The target was the mitochondrial protein Mmf1 from leotiomyceta, with the sequence: MLKSSSRLLSLYHFSPLSRLVTSSPRFSAQYTISRTYQARFHRQSVNMSGMTPIFAKDACPPAGPYSQAIRANGQLFVSGQIPADATGNLVEGNIGEKTQVCCNNIKAILDAAGSSVDKVVKVNVFITDMANFAEMNATYEKFFTHKPARSCVAVAQLPKGVPVEIECIALE

The starting binder was an antibody Fv, with the sequence: VH: QITLKESGPTLVKPTQTLTLTCTFSGFSSDEPGVVLSWIRQPPGKALEWLALITFNDKKANNPSLKSRLTVTKDTSKNQVVLTMTNMDPVDTATYYCARQRPFEPFEYWGQGTLVTVSS VL: DIQMTQSPSSLSTSVGDRVTITCRASQGLVFDLAWYQQKPGKAPKLLIYEASTLQSGVASRFSGSGSGTDFTFTISSLQPEDVATYFCQQYQKQPRTFGQGTKLEIK

A model of the two together, with the target as the first chain:
Amino acid sequence: MLKSSSRLLSLYHFSPLSRLVTSSPRFSAQYTISRTYQARFHRQSVNMSGMTPIFAKDACPPAGPYSQAIRANGQLFVSGQIPADATGNLVEGNIGEKTQVCCNNIKAILDAAGSSVDKVVKVNVFITDMANFAEMNATYEKFFTHKPARSCVAVAQLPKGVPVEIECIALE
Amino acid sequence: QITLKESGPTLVKPTQTLTLTCTFSGFSSDEPGVVLSWIRQPPGKALEWLALITFNDKKANNPSLKSRLTVTKDTSKNQVVLTMTNMDPVDTATYYCARQRPFEPFEYWGQGTLVTVSS
Amino acid sequence: DIQMTQSPSSLSTSVGDRVTITCRASQGLVFDLAWYQQKPGKAPKLLIYEASTLQSGVASRFSGSGSGTDFTFTISSLQPEDVATYFCQQYQKQPRTFGQGTKLEIK
Repeated sequence: MLKSSSRLLSLYHFSPLSRLVTSSPRFSAQYTISRTYQARFHRQSVNMSGMTPIFAKDACPPAGPYSQAIRANGQLFVSGQIPADATGNLVEGNIGEKTQVCCNNIKAILDAAGSSVDKVVKVNVFITDMANFAEMNATYEKFFTHKPARSCVAVAQLPKGVPVEIECIALE
Repeated sequence: QITLKESGPTLVKPTQTLTLTCTFSGFSSDEPGVVLSWIRQPPGKALEWLALITFNDKKANNPSLKSRLTVTKDTSKNQVVLTMTNMDPVDTATYYCARQRPFEPFEYWGQGTLVTVSS
Repeated sequence: DIQMTQSPSSLSTSVGDRVTITCRASQGLVFDLAWYQQKPGKAPKLLIYEASTLQSGVASRFSGSGSGTDFTFTISSLQPEDVATYFCQQYQKQPRTFGQGTKLEIK
């Protein structure tokens, strides 16, 4: 018997891949990629939490303890996307170009999940200066042509000092 | 117990192609978020990042050396390989393999291998 | 490319002294600045990341501060085992770039 490991070796899973039904954090940053994967870790075993992490090779890789998206309850919860490419490099450009990269990452994540941009129902846009709103919005409206529900707010700071970050919820 | 170890020739003649292999253990190069880089250090000089390959086979090269560098990986062998063309005496350096995650510093390093380029 | 310029290039001081090394970036950084220690014949060892966060297992006499373009690395009380070369590194943009190093010696 493996005497040193007391947890549900399960996990697996998880998706998030690690899951205590009773105490598991929902969108927890506790996933460490190295730990979950052997089990894969526990692998793509039974998903007792009803949550399945999504991995998209063509979007910015996860840069911390989170999934690019979680599938649950017929929905996809897409993590906030910053203007970084699939190698983890921050892109140069104006706010419109940076917004486009965020949108490209969202599209790559939805494609990997078997969904599409037109199934997005809610978008949160975070910017660091409302003076950038019009330029951001010009790119945004060309991407989200079906006009999902939206909040746009200015925040004090975003990861890596980026001026824009976009998250969304989509139907699967 | 993550380890990385560089191997390959220690002496190369000018114009030849250098091939270095990084063999690692304690992780898979396909684990999401894993990034493997090659970094060099000429004797007594600053470290210089050369190239990276991600778990999903995305690549980036230092623009100053872009046309000379190729990086590949073989997940089944736990290896990442650097190929550098047209070697010159100024390329004499210790070559390191290192692991990181996106937007993180280099926490895990190999011991390095000195490559001397001379006639 | 973001150039990293360290000062001084070498430093000789006494055990117990406070050591200060500076690093200047050619473009502003938010947090993505690391400090490494490298002893002869060894790989660099990460000491500090995110400008001021101490890596696990690193002695508390090491510290970092700064933002934007100006960063400082400090050893509060120099110990004999701290003889090494110290490098800053930015990891905000590709290519990742390093300072030229500061060689620290004991008088």

The site lay on three loop segments of the target: F55 to A63, I82 to E92, and K160 with G161. In the starting design, heavy-chain F103 reached all three, while heavy-chain CDR-H2 lay along the first and touched the second. Salt bridges joined heavy-chain K58 to target D58, light-chain D32 to target K160, and light-chain K93 to target E92.

All structures and outcomes described here were computed, and none was measured. Residues are numbered sequentially along each chain rather than by an antibody scheme. Each candidate was made from the best design to that point, called the parent, and compared with it.

## Candidate 1: heavy-chain position 101

When introduced into the starting design, R to L at heavy-chain position 101 was predicted to impair binding. This CDR-H3 arginine had only grazed target P62 and G64, yet with leucine the antibody could not be placed reliably on the target. Such marginal contacts did not explain the loss, although the arginine may have helped to shape the loop. R101 was retained.

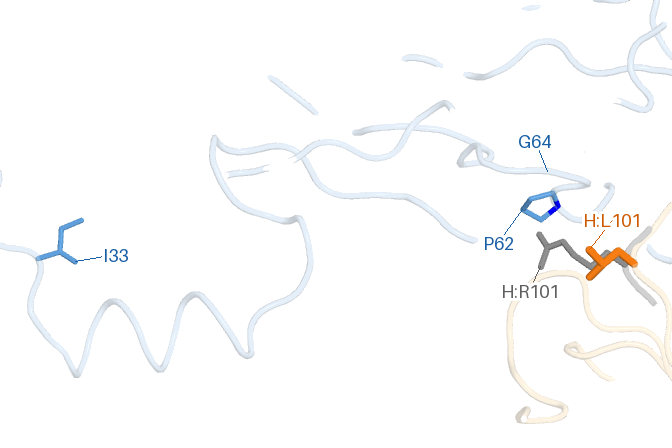
R to L at heavy-chain position 101, with the old side chain in gray, the new one in orange, and target I33, P62 and G64 in blue. The close-ups each come from a single predicted structure, whose polar contacts are dashed; only those that persist from model to model count as bonds in the text.

## Candidate 2: light-chain position 93

Introducing K to H at light-chain position 93 lowered predicted binding. The lysine, in CDR-L3, had formed a salt bridge with target E92, whereas the histidine variant gave no dependable model of the complex. Histidine is shorter and mostly uncharged at neutral pH, so it was probably a poor partner for the glutamate. The parent kept K93.

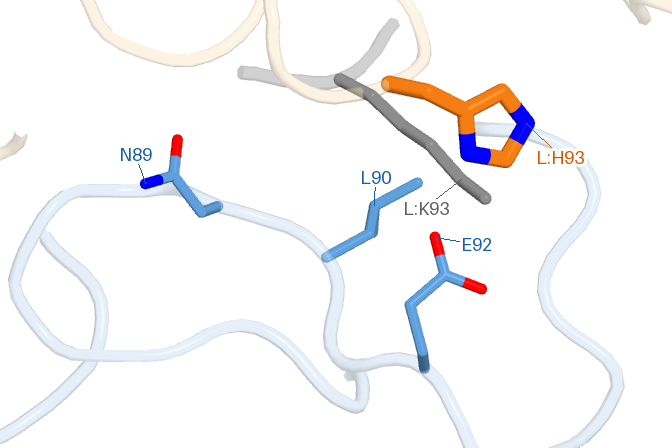
K to H at light-chain position 93, beside target N89, L90 and E92.

## Candidate 3: heavy-chain position 103

The computed effect of F to L at heavy-chain position 103 was negative. From CDR-H3, the phenylalanine had rested against target C60, A63, I82, A84, G88, L90 and K160, and its backbone had hydrogen-bonded to K160. With leucine, the binding orientation became uncertain. The smaller, branched side chain plausibly could not span the target loops as the flat ring had, and the substitution was dropped.

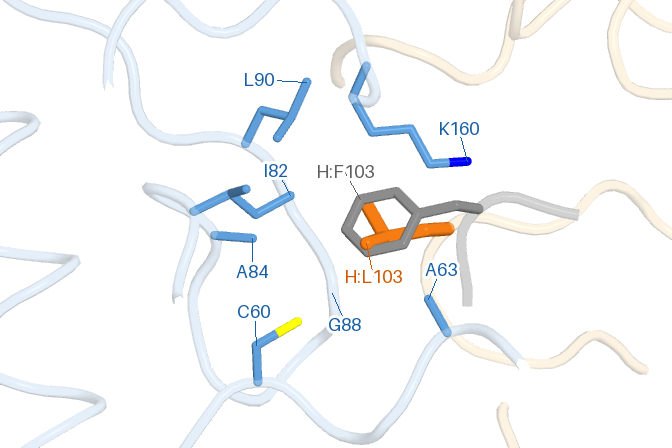
F to L at heavy-chain position 103, among target C60, A63, I82, A84, G88, L90 and K160.

## Candidate 4: heavy-chain position 102

Relative to the parent, the predicted outcome for P to I at heavy-chain position 102 was a large gain. The CDR-H3 proline had touched target P61 and A63. Isoleucine kept the contact with P61 and reached target G88 in place of A63, while the antibody shifted and brought heavy-chain T54 against target T87.

Replacing proline frees the backbone from its ring, and isoleucine offers a larger nonpolar surface. Either property could have let the loop settle better between the target segments. This candidate became the parent.

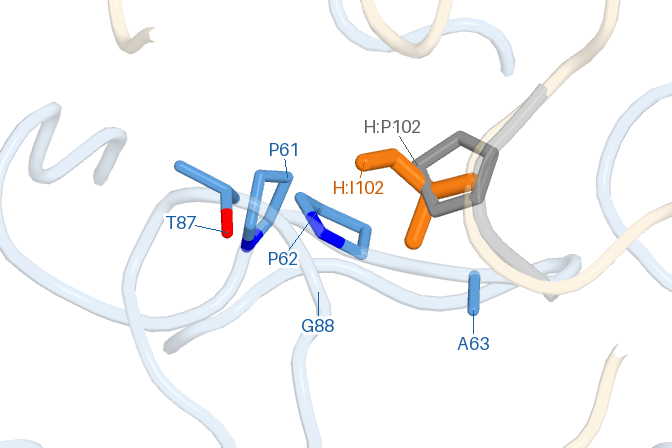
P to I at heavy-chain position 102, with the old binder laid onto the new pose near target P61, P62, A63, T87 and G88.

## Candidate 5: heavy-chain position 33

In this background, G to N at heavy-chain position 33 improved modelled binding. The CDR-H1 glycine had made no lasting contact, whereas asparagine hydrogen-bonded to the backbone of target P62. The antibody moved again, so that heavy-chain L52 met target T87, while heavy-chain I102 left target G88 and heavy-chain F103 left target I82.

The backbone carbonyl of a proline is a suitable acceptor for an amide side chain, and the new bond probably helped to outweigh the lost packing. N33 was carried forward with I102.

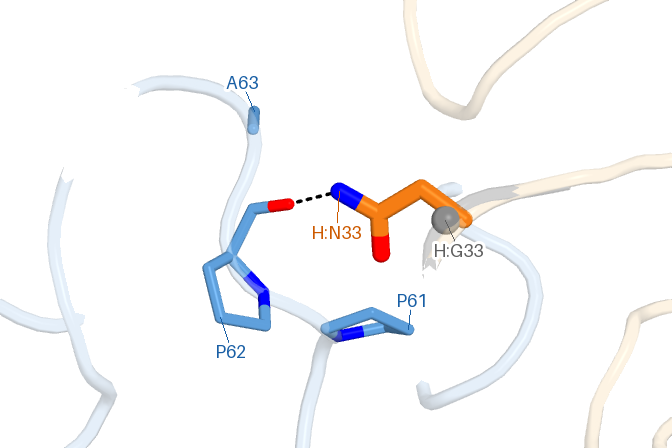
G to N at heavy-chain position 33, next to target P61, P62 and A63.

## Candidate 6: light-chain position 32

Introducing D to Y at light-chain position 32 was predicted to weaken binding. The CDR-L1 aspartate had lain against target K160 and formed a salt bridge with it. Tyrosine still touched that lysine but hydrogen-bonded to its backbone instead, and in the altered pose heavy-chain L52 parted from target T87. A neutral hydrogen bond apparently did not make up for the charge pair, and D32 stayed.

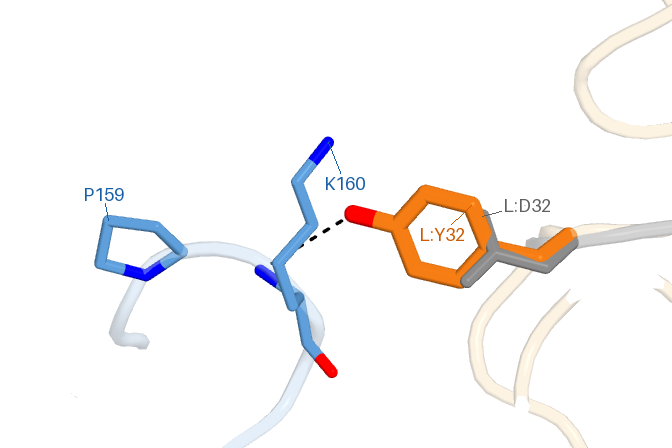
D to Y at light-chain position 32, with the old binder superimposed on the new pose beside target P159 and K160.

## Candidate 7: light-chain position 31

The modelled effect of F to Y at light-chain position 31 was about neutral. This CDR-L1 phenylalanine had no consistent target partner. Tyrosine, which adds a hydroxyl, lay against target K160 and hydrogen-bonded to its backbone, while the pose changed and light-chain K93 gained packing with target E92. The added contacts brought no clear benefit, perhaps because an exposed hydrogen bond largely replaces one made with water. The parent was unchanged.

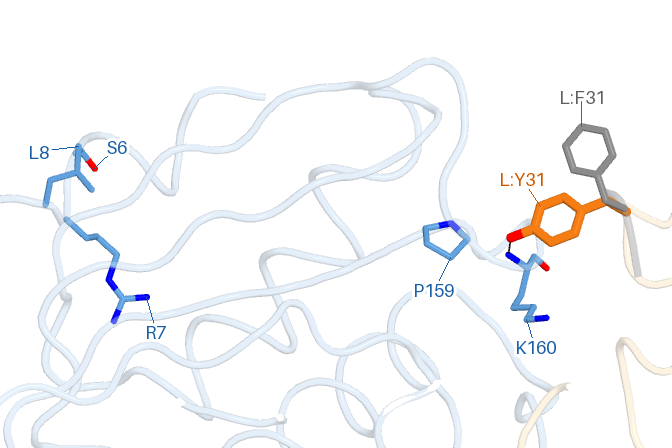
F to Y at light-chain position 31, shown with target S6, R7, L8, P159 and K160.

## Candidate 8: heavy-chain position 103

Compared with the parent, F to W at heavy-chain position 103 gave neither a clear gain nor a clear loss in predicted binding. Phenylalanine by then contacted target C60, A63, G88 and K160. Tryptophan preserved these contacts, reached target I82 and hydrogen-bonded to the backbone of G88. Heavy-chain I102 also met target A63 and light-chain K93 pressed against target E92, but light-chain Q94 lost its hydrogen bond to the backbone of target T87.

The site thus seemed to accommodate a larger aromatic ring, with gains and losses roughly cancelling. F103 was kept.

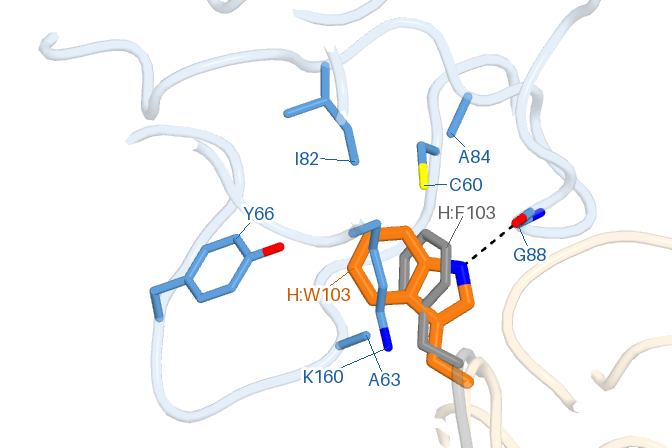
F to W at heavy-chain position 103, among target C60, A63, Y66, I82, A84, G88 and K160.

## Candidate 9: heavy-chain position 103

When introduced into the parent carrying heavy-chain N33 and I102, F to L at heavy-chain position 103 again impaired predicted binding. This time the complex could be modelled. Leucine touched target G88 and K160 and made a backbone hydrogen bond to the latter, but lacked the ring's contacts with target C60 and A63. Heavy-chain I102 regained target G88, and the packing of light-chain K93 moved from target L90 to E92.

Both aromatic residues had reached target C60 and A63, which suggested that covering this side of the site mattered. Leucine was again rejected.

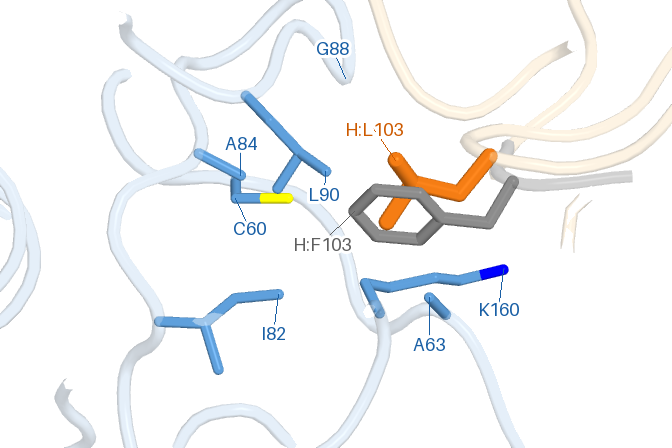
F to L at heavy-chain position 103, shown with target C60, A63, I82, A84, G88, L90 and K160.

## Candidate 10: heavy-chain position 59

Introducing K to Q at heavy-chain position 59 left computed binding essentially intact. Both side chains at this CDR-H2 position only brushed target T87. The lysine had no acidic partner on the target, which probably explained why removing its charge mattered little. The substitution was not carried forward.

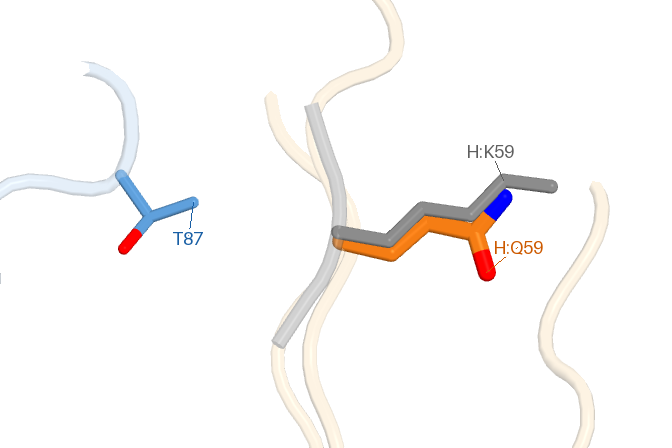
K to Q at heavy-chain position 59, near target T87.

## Candidate 11: light-chain position 92

The predicted effect of Q to D at light-chain position 92 was roughly neutral. The CDR-L3 glutamine had rested on target K160, whereas the shorter aspartate merely skimmed target L90 and formed no salt bridge with the lysine. As the antibody shifted, heavy-chain I102 and F103 picked up target G88 and L90, respectively, and light-chain K93 moved its packing from target L90 to E92. Light-chain D32 lost its packing against target K160, and light-chain Q94 its bond to the backbone of target T87. These exchanges appeared to balance, and the parent stood.

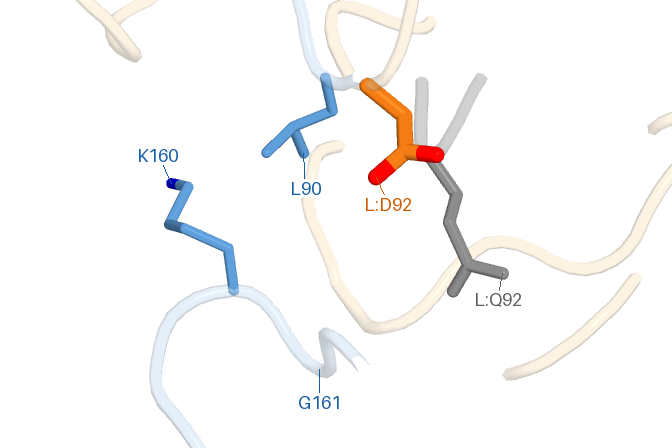
Q to D at light-chain position 92, beside target L90, K160 and G161.

## Candidate 12: heavy-chain position 56

Against the parent, the computed outcome for N to V at heavy-chain position 56 was a large gain. The CDR-H2 asparagine had touched target K57 and hydrogen-bonded to its backbone. Valine gave up that bond but lay against both target F55 and K57. Heavy-chain K58 and light-chain K93 also gained packing against their salt-bridge partners, target D58 and E92.

The ring of target F55 and the aliphatic stem of K57 offer a nonpolar surface, which probably suited valine better than a polar amide. This candidate became the parent.

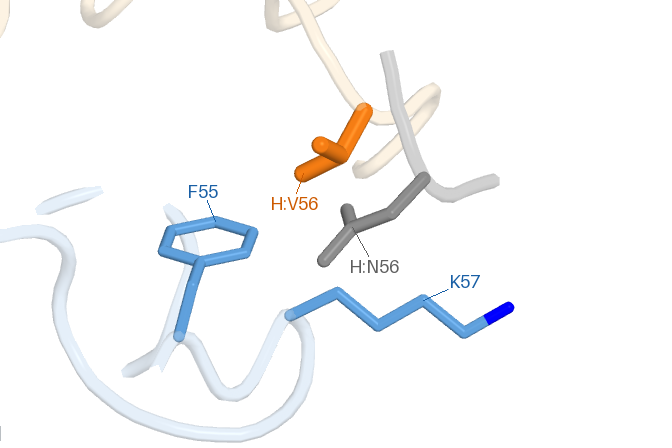
N to V at heavy-chain position 56, next to target F55 and K57.

## Candidate 13: light-chain position 55

In the new parent, Q to D at light-chain position 55 had no appreciable effect on predicted binding. Neither residue at this CDR-L2 position made a persistent target contact, although the pose moved. The added charge presumably lay too far from the site to matter, and Q55 was retained.

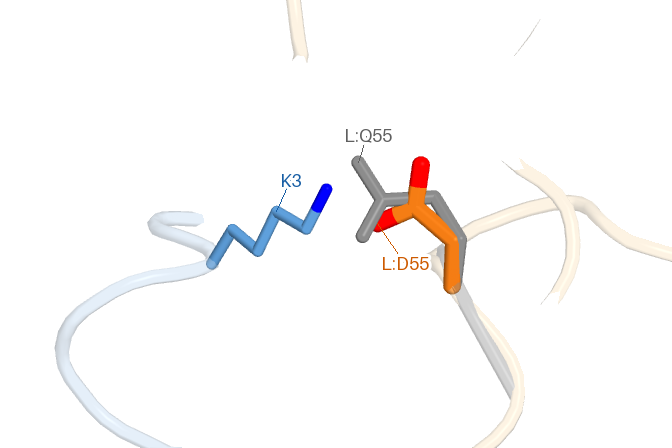
Q to D at light-chain position 55, with the old binder overlaid on the new pose and target K3 drawn.

## Candidate 14: light-chain position 92

Introducing Q to L at light-chain position 92 raised predicted binding. In this parent the glutamine lay against target L90, whereas leucine contacted both L90 and target K160. The antibody shifted, and light-chain V30 lost its contact with that lysine.

Leucine probably bridged the target leucine and the hydrocarbon portion of the lysine, which the short, charged aspartate had not done in the earlier parent. The substitution was kept.

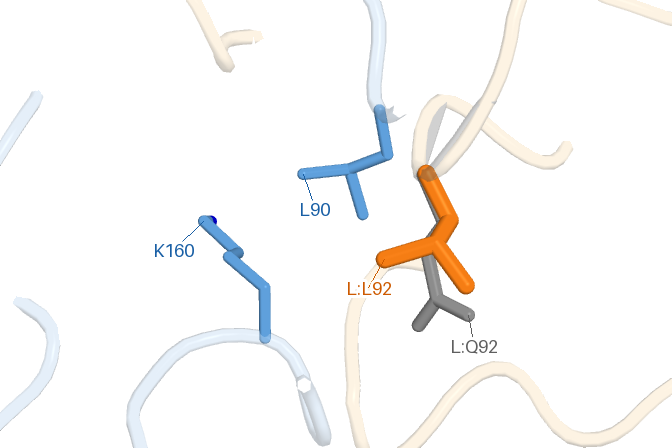
Q to L at light-chain position 92, with the old binder laid onto the new pose beside target L90 and K160.

## The resulting design and the preferences of the site

The best design combined G to N at position 33, N to V at position 56 and P to I at position 102 of the heavy chain with Q to L at position 92 of the light chain. It ranked far above the start in predicted binding, and its interface was modelled with confidence.

Its sequence was: VH: QITLKESGPTLVKPTQTLTLTCTFSGFSSDEPNVVLSWIRQPPGKALEWLALITFVDKKANNPSLKSRLTVTKDTSKNQVVLTMTNMDPVDTATYYCARQRIFEPFEYWGQGTLVTVSS VL: DIQMTQSPSSLSTSVGDRVTITCRASQGLVFDLAWYQQKPGKAPKLLIYEASTLQSGVASRFSGSGSGTDFTFTISSLQPEDVATYFCQQYLKQPRTFGQGTKLEIK

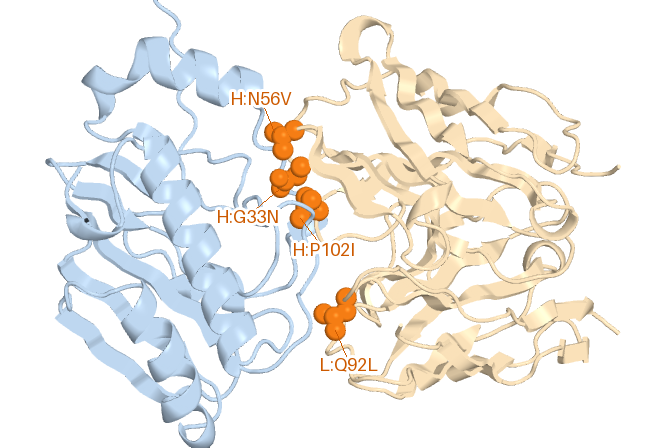
The whole final complex, with the target in pale blue, the binder in pale orange, and the side chains that differ from the start as orange spheres.

The predictions favored an aromatic ring at heavy-chain position 103, either phenylalanine or tryptophan, spanning target C60, A63, G88 and K160. They also favored aliphatic side chains on the nonpolar parts of the loops: heavy-chain I102 on target P61, heavy-chain V56 on target F55 and K57, and light-chain L92 between target L90 and K160. Heavy-chain L52, T54 and F55 supplied further packing but were never varied.

Among polar residues, the predictions favored a hydrogen-bond donor at heavy-chain position 33 for the backbone of target P62, an acid at light-chain position 32 for target K160, and a lysine at light-chain position 93 for target E92. The salt bridge from heavy-chain K58 to target D58 and the hydrogen bonds from light-chain Q94 to target T87 and N89 completed the interface, though neither position was tested.

The changes to avoid, on these predictions, were leucine in place of heavy-chain R101 or F103 and the removal of either light-chain salt bridge. Altering peripheral charges or adding a hydrogen bond from light-chain position 31 made little computed difference. Overall, the models favored a binder that covered the nonpolar surfaces of these loops while keeping its charges paired.